# Editing an antibody Fv against Stress response regulator protein 1

The starting design was an antibody Fv modelled against Stress response regulator protein 1. It sat over the end of a target helix and the loop that follows it, with heavy CDR-H3 reaching across to a second loop.

Target sequence: MLLSKRHVEPRVLLIEDAEETRELSRMALESQACHVAGVSSAEAALGLLAAGERFDLMFTDVNLGRVSGIEAANRVRGLYPELPILVTSGMDQHAVLPQLQDGIHFLPKPYNMSELLDAIRLCFRHADVGVLTGADAQAA

Starting design: VH: QVQLVQSGAEVKKPGASVKVSCKASGYTFEDFSVHWVRQAPGQGLEWMGYIVPLDGETKYNEKFKGKATMTSDTSASTAYMELSSLRSDDTAVYYCARIRGRYQYFAYWGQGTTVTVSS VL: DIVMTQSPSTLSASVGDRVTITCKASQSVSNYLAWYQQKPGKAPKLLISDATKLQSGVPSRFSGSGSGTEFTLTISSLQPDDFATYFCQQAYSSPLTFGQGTKLEIK

Structure prediction before any mutation:
């Protein structure tokens, strides 16, 4: 099943500071026909966006060293309101969701491929129909 | 008001180098990349690449790797592009440009810098 | 690289005419397409983004249509200020590429 009707081969901006985890996530996404730009920091992601590089989804871990994925997600949401954002963490959702701006989705760790794909499909569906609340991140 | 003001026309001999400047004003320089686009006489537009002033990262069209070197000076709100080992087919107008919004659509352009390479 | 091919290369028209310029991409670019106007000695001016989105300050006689591989720029009633060269540009993938241009000349 396609992740999105509009994005046949979605372009994903992946933010993960741990190299091994980043490559595993890249491989998982690429197995589903995504094009992945993996970066290790929020600053690198902001640079690609500032250049106007085309992305259909930003997928970020919370634990990113100096700048957290929560801070990165909120900053990007403010600058690019139409870019879907998926945040993943092993932290409890009640600790993470209140810190996220409206419309940012959350995928708790650990997750399998089916859960990842459902979260991404939800991101694309909700971007098509308007503003999303943090509670909707768990519907995936 | 966003403005991009480029350095003046240059006439160079083959083998020389040239460095074109693009001074930005009316926005926070670090928030946007500076793109470079060339237009050879009687030809269309060619995207050359961009520089990210925030961290100095560059992306080049493969066609211009080794020919163009893009840099920036945040304290001067200025981007630079150096062309090396000039040949007559490097004769063109060189533009700096900036996007508006999140996609690579160039809403703001410098006035262009004509580089003429002749023996 | 995605090749953008415009037709016609040159178009002669009179004030008041309806003019269409076509841009064809060598593969789908979805709706990630811009149109620019360029007058001699001047930088290009962005007219349309996302295939159909008219930029602020651009006259409503300009419109864009299409998606995927075929796109059209239309000027509904040509004015003297519209004689220029027009370029399409895809923003779908790197390297960014432009069409070769369509020169619109007064008849």
């Amino acid at each position: 099943m396609l992740l999105s009707k509009r994005h046949v081969e979605p372009r994903v901006l992946l933010i993960e500071d741990a190299e091994e985890t980043r490559e595993l996530s890249r491989m998982a996404l690429e197995s589903q026909a995504c094009h992945v730009a993996g970066v290790s920091s929020a600053e690198a992601a902001l640079g690609l966006l500032a250049a106007g590089e085309r992305f259909d989804l930003m997928f970020t871990d919370v634990n990113l060293g100096r700048v957290s994925g929560i801070e990165a997600a909120n900053r990007v949401r403010g600058l690019y309101p139409e870019l879907p954002i998926l945040v993943t963490s092993g932290m409890d959702q009640h600790a993470v969701l209140p810190q996220l701006q409206d419309g940012i989705h959350f995928l708790p760790k650990p997750y399998n491929m089916s859960e990842l794909l459902d979260a991404i499909r939800l991101c694309f569906r909700h971007a098509d129909v308007g503003v999303l609340t943090g509670a909707d991140a768990q519907a995936a | 008001q966003v403005q991009l003001v480029q350095s003046g026309a240059e006439v160079k001999k083959p083998g020389a180098s040239v460095k074109v400047s693009c001074k930005a004003s009316g926005y926070t320089f670090e928030d946007f990349s500076v793109h470079w686009v060339r237009q050879a006489p009687g030809q269309g537009l060619e995207w050359m690449g961009y520089i990210v002033p925030l961290d100095g990262e560059t992306k080049y069209n493969e066609k211009f790797k080794g020919k163009a070197t893009m840099t920036s000076d945040t304290s001067a709100s200025t981007a630079y592009m150096e062309l090396s080992s000039l040949r007559s087919d490097d004769t063109a107008v060189y533009y700096c440009a900036r996007i508006r919004g999140r996609y690579q659509y160039f809403a703001y352009w410098g006035q262009g810098t004509t580089v003429t390479v002749s023996s | 690289d995605i090749v953008m091919t415009q037709s016609p290369s040159t178009l002669s028209a009179s004030v008041g005419d309806r003019v269409t310029i076509t841009c064809k991409a060598s593969q789908s670019v979805s709706n990630y397409l811009a149109w620019y106007q360029q007058k001699p000695g001047k930088a290009p001016k962005l007219l349309i983004s996302d295939a159909t989105k008219l930029q602020s300050g651009v006259p409503s006689r300009f419109s864009g249509s299409g998606s995927g591989t075929e796109f059209t720029l239309t000027i509904s009633s040509l004015q003297p200020d519209d004689f220029a060269t027009y370029f399409c540009q895809q923003a779908y993938s790197s390297p960014l590429t432009f069409g070769q241009g369509t020169k619109l000349e007064i008849k």

Numbering runs sequentially along each chain. At the helix end, heavy S33, H35 and Q104 hydrogen-bonded to the backbone of target A51, while heavy V52 rested on target G47. Along the following loop, heavy Y50 and K59 engaged target E53, and heavy Y103 joined light Y32 and Y92 around target R54. Heavy R102 extended to target F55, Y80 and L83.

All structures and binding changes here came from a computational assessment of predicted interfaces, and none was measured. Each step was compared with the parent sequence, meaning the best design up to that point.

## Step 1: heavy Q104F

Heavy Q104 in CDR-H3, which hydrogen-bonded to the backbone of target A51 and lay against target G52, became phenylalanine. The variant was predicted to bind far more weakly and was dropped. It could not be placed on the target with confidence. Phenylalanine cannot replace the amide's hydrogen bond, and its ring may have been too bulky so near the target backbone.

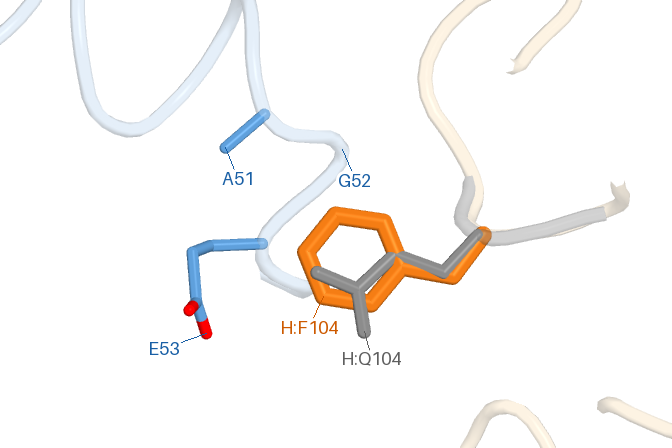
Heavy Q104F overlaid on the parent pose, with the old side chain in gray, the new one in orange, and target A51, G52 and E53 in blue. These views use one predicted model apiece and draw its polar contacts as dashes; the text counts only contacts that most of the models share.

## Step 2: light Y92E

Light Y92 in CDR-L3 leaned on target R54 and hydrogen-bonded to it through its own backbone. Changing it to glutamate was expected to reduce affinity sharply, so the tyrosine stayed. No reliable binding arrangement emerged. Although an acid beside arginine looks attractive, the broad aromatic surface probably offered more than an opposite charge could.

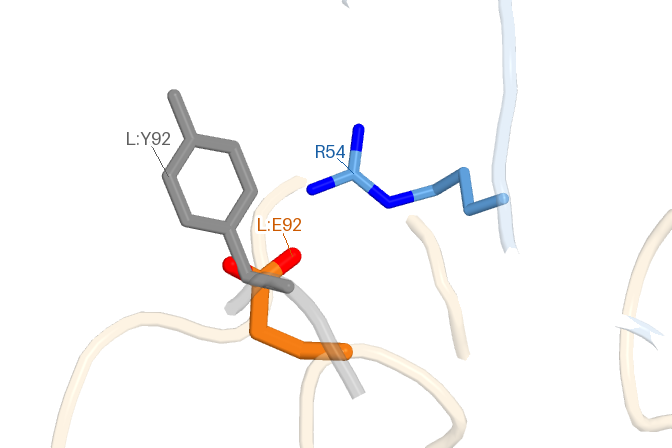
Light Y92E beside target R54.

## Step 3: heavy H35Y

Tyrosine replaced heavy H35, the CDR-H1 residue hydrogen-bonded to the backbone of target A51. This edit came out far behind in the prediction and was discarded. The model left the Fv's position uncertain. Tyrosine can also donate a hydrogen bond, but its longer reach likely overshot a partner that histidine met comfortably.

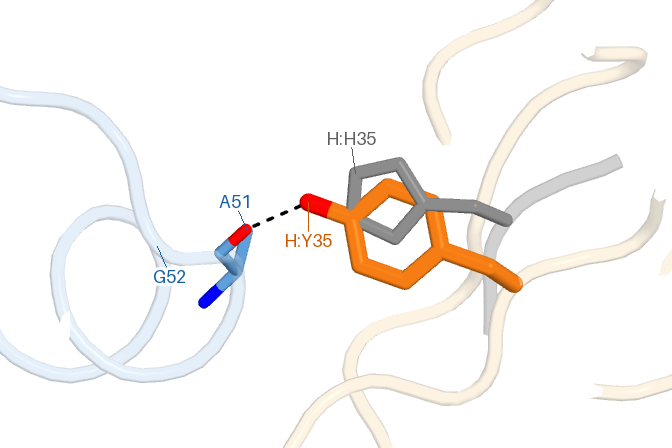
Heavy H35Y with target A51 and G52.

## Step 4: heavy K59Y

Heavy K59 in CDR-H2, which formed a salt bridge with target E53, was changed to tyrosine. Predicted affinity fell steeply, and lysine was retained. There was no dependable pose to inspect, but losing the positive charge opposite target E53 was a plausible cause.

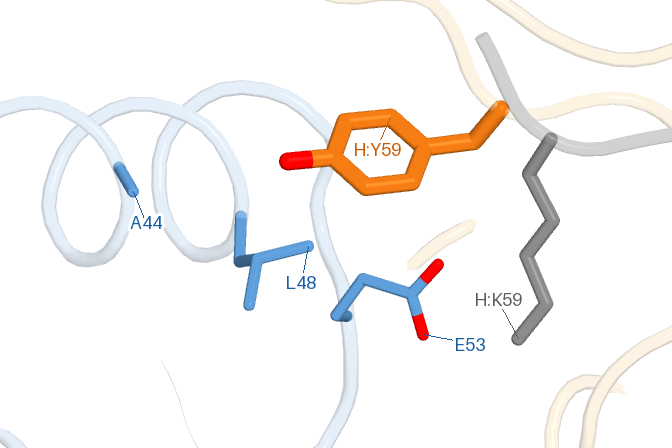
Heavy K59Y near target A44, L48 and E53.

## Step 5: heavy S33A

Heavy S33 in CDR-H1 was trimmed to alanine. The serine had touched target A51, hydrogen-bonded to that residue's backbone, and made a backbone-to-backbone hydrogen bond with target A50. The edit was expected to enhance affinity, and the variant became the parent sequence.

Heavy A33 kept the backbone link to target A50 and the contact with target A51, giving up only the hydroxyl's bond. That bond may not have repaid the cost of stripping water from the hydroxyl, whereas a plain methyl group suits a neighbouring alanine.

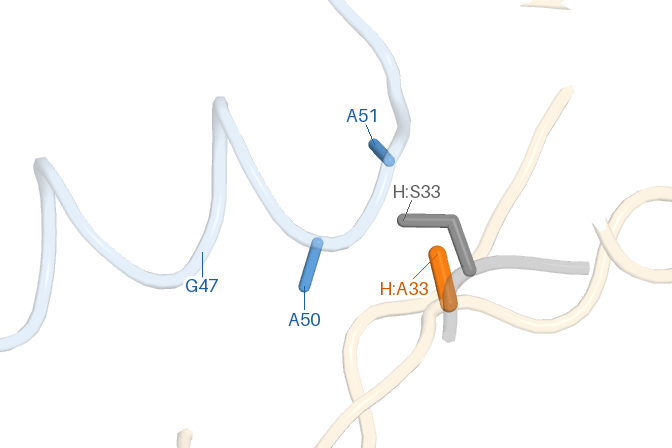
Heavy S33A against target G47, A50 and A51.

## Step 6: heavy A33Y / light Y92R

Heavy A33, seated against target A50 and A51, became tyrosine, while light Y92 beside target R54 became arginine. Together they were expected to hurt binding badly, and neither was kept. The complex had no trustworthy geometry. Crowding at the helix and repulsion from target R54 were both possible, and this step could not separate them.

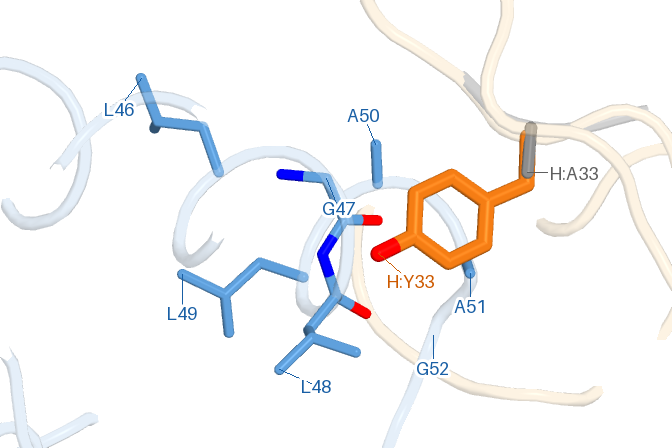
Heavy A33Y overlaid on the parent pose, with target residues L46 through G52.

## Step 7: heavy I99Y / light Y92W

Heavy I99 in CDR-H3, which only grazed target L49 through G52, became tyrosine. Light Y92, in contact with target R54, became tryptophan. The pair finished far behind the parent sequence in the prediction and was set aside. No convincing pose was found. Both edits added bulk, so either might have outgrown its space; a faint contact need not mean there is room to fill.

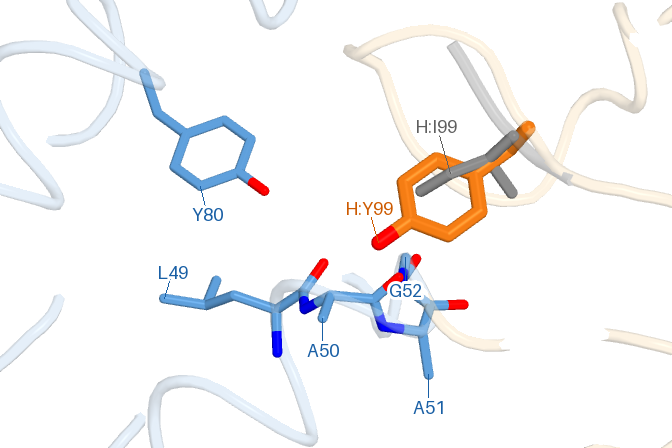
Heavy I99Y superimposed on the parent pose, with target L49, A50, A51, G52 and Y80.

## Step 8: heavy D31S/Q104S

In the parent sequence, heavy D31 in CDR-H1 formed a salt bridge with target R75, and heavy Q104 still met target A51 and G52. Both became serine. Much weaker binding was predicted, leaving the parent sequence unchanged. The variant's placement was unresolved. Serine lacks aspartate's charge and glutamine's reach, so either polar link, or both, could have accounted for the loss.

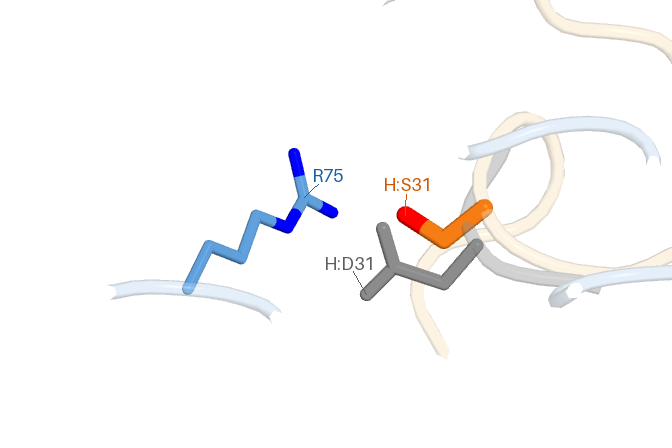
Heavy D31S overlaid on the parent pose beside target R75.

## Step 9: heavy V52I

Heavy V52 in CDR-H2 rested on target G47, and isoleucine lengthened it by a single carbon. The edit was expected to reduce affinity greatly and was not carried forward. The model gave no credible complex. Because glycine has no side chain, valine was already close to the helix backbone, and there may have been no clearance for anything longer.

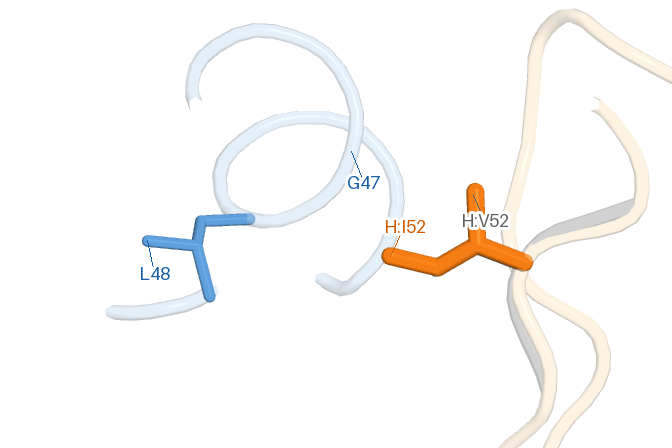
Heavy V52I superimposed on the parent pose, with target G47 and L48.

## Step 10: heavy Q104L / light Y92D

Leucine replaced heavy Q104 at target A51 and G52, and aspartate replaced light Y92 at target R54. The prediction put this combination far behind, and it was rejected. Its contacts could not be read reliably. Leucine is close to glutamine in size but has no side-chain hydrogen-bond donor, while aspartate echoed the ring-to-acid swap of step 2. Either change might have been enough.

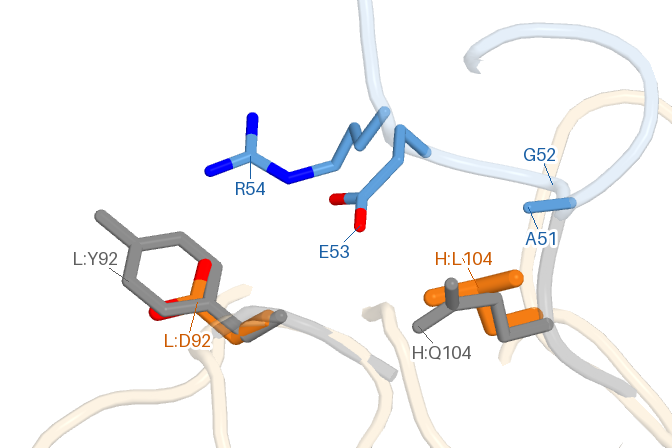
Heavy Q104L and light Y92D overlaid on the parent pose, with target A51, G52, E53 and R54.

## Step 11: heavy D31Q/A33W

Heavy D31, the partner of target R75, became glutamine, and heavy A33, next to target A50 and A51, became tryptophan. The edits were expected to hurt affinity severely, so both were discarded. No well-defined pose remained. An indole seemed unlikely to fit where a methyl group had sat, though removing the negative charge could also have contributed.

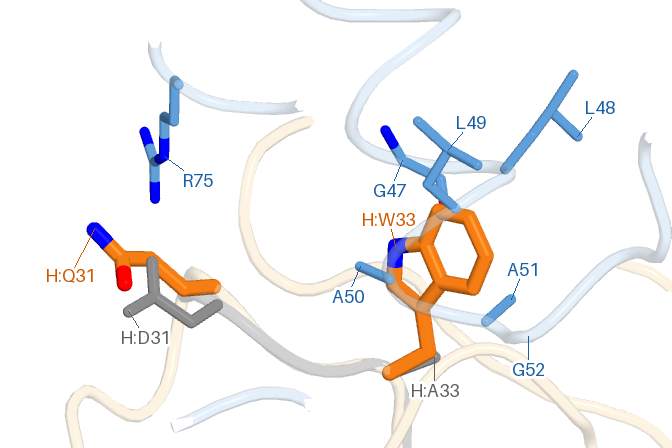
Heavy D31Q/A33W superimposed on the parent pose, with target G47 through G52 and R75.

## Step 12: heavy Y103L

Heavy Y103 in CDR-H3, which lay along target R54, was changed to leucine. Predicted affinity was essentially unchanged, and the parent sequence kept its tyrosine. Heavy L103 still touched target R54. This suggested that the position mainly supplied nonpolar surface, with neither the hydroxyl nor the aromatic ring essential.

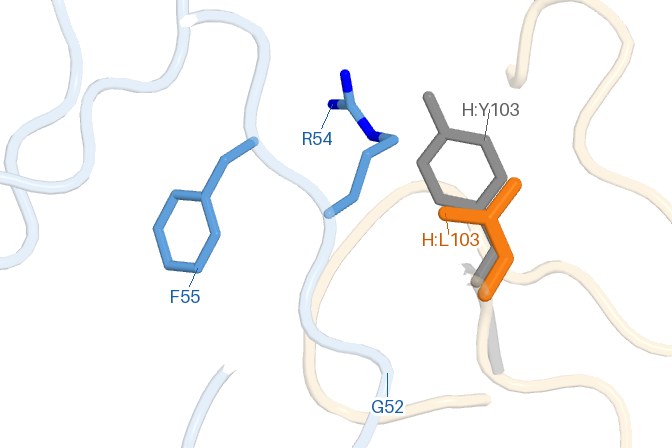
Heavy Y103L with target G52, R54 and F55.

## Step 13: heavy A33V/G101V

Valine was placed at both heavy A33, which met target A50 and A51, and heavy G101 in CDR-H3, which only brushed target Y80 and Q138. The variant was predicted to bind much more weakly and was dropped. Its position on the target was uncertain. A branched side chain may have crowded the helix, or CDR-H3 may have needed glycine's backbone freedom.

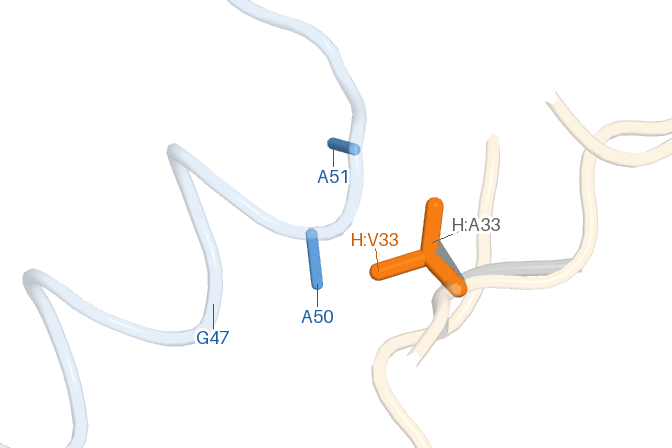
Heavy A33V near target G47, A50 and A51.

## Step 14: heavy V52Y

Heavy V52, still lying on target G47, became tyrosine. A large drop in affinity was expected, and valine remained. The model did not settle on a binding mode. Taken with step 9, this pointed to a size limit over the glycine, since aliphatic and aromatic enlargements had both fared poorly.

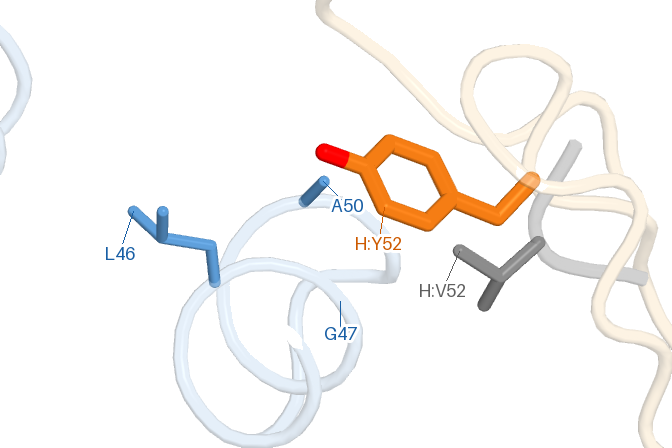
Heavy V52Y with target L46, G47 and A50.

## Step 15: heavy Y103F / light S93I

Heavy Y103, against target R54, lost its hydroxyl to become phenylalanine. Light S93 in CDR-L3, which had no consistent target contact, became isoleucine. This variant was predicted to bind more tightly and took over as the parent sequence.

Heavy F103 stayed against target R54, and light I93 gained no lasting contact, so the contacts did not explain the improvement. Phenylalanine may have been easier to bury, or isoleucine may have steadied CDR-L3. Neither edit could be credited alone, especially as leucine had also removed the hydroxyl in step 12 without a gain.

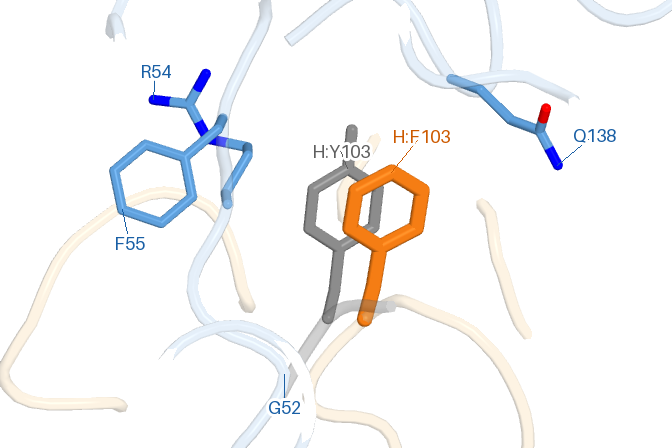
Heavy Y103F with target G52, R54, F55 and Q138.

## Step 16: heavy R102I / light N31K

Heavy R102 in CDR-H3 hydrogen-bonded to the backbones of target F55 and E82 and lay against target Y80 and L83. It became isoleucine, while light N31 in CDR-L1, which had no regular target partner, became lysine. The pair came out far behind in the prediction and was not kept.

The Fv shifted on the target. Heavy I102 retained only the contact with target Y80, and light K31 found no stable partner. Losing arginine's reach and hydrogen bonds was the likelier cause, although the light-chain edit was not tested separately.

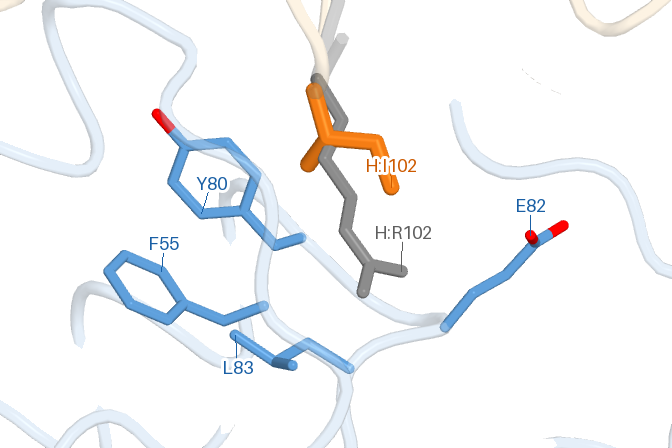
Heavy R102I among target F55, Y80, E82 and L83.

## The final design: heavy S33A/Y103F and light S93I

The best design overall was the one from step 15, carrying heavy S33A/Y103F and light S93I. It was predicted to bind far more tightly than the starting design, and its interface was modelled with moderate confidence.

Final design: VH: QVQLVQSGAEVKKPGASVKVSCKASGYTFEDFAVHWVRQAPGQGLEWMGYIVPLDGETKYNEKFKGKATMTSDTSASTAYMELSSLRSDDTAVYYCARIRGRFQYFAYWGQGTTVTVSS VL: DIVMTQSPSTLSASVGDRVTITCKASQSVSNYLAWYQQKPGKAPKLLISDATKLQSGVPSRFSGSGSGTEFTLTISSLQPDDFATYFCQQAYISPLTFGQGTKLEIK

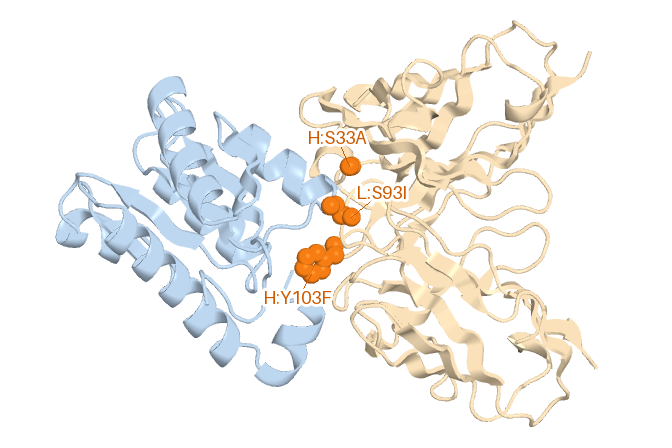
The whole final complex, with the target in pale blue, the binder in pale orange, and the side chains changed by heavy S33A/Y103F and light S93I as orange spheres.

## What this target wants from a binder

Against the helix at target G47, A50 and A51, the predictions favored small nonpolar side chains, namely heavy A33 and V52. They also favored hydrogen-bond donors of suitable length for exposed target backbone: heavy H35 and Q104 at target A51, and probably heavy R102 at target F55 and E82.

On the loop after the helix, the preferred design met target E53 with the positive charge of heavy K59 and a hydrogen bond from heavy Y50. It surrounded target R54 with light Y32, light Y92 and heavy F103. Heavy position 103 was the tolerant site, where leucine matched tyrosine and phenylalanine came out ahead when paired with light S93I. Heavy Y50 and light Y32 were never edited, so their roles rested on modelled contacts alone.

The predictions argued against enlarging heavy V52 or H35, putting a ring at heavy Q104, trading the charge of heavy K59 for tyrosine, or making light Y92 acidic. Bulk at heavy position 33 also looked unfavorable, though it was only tried alongside other edits. Overall, they favored a close fit at the helix end, with the polar anchors at heavy positions 35, 59, 102 and 104 preserved.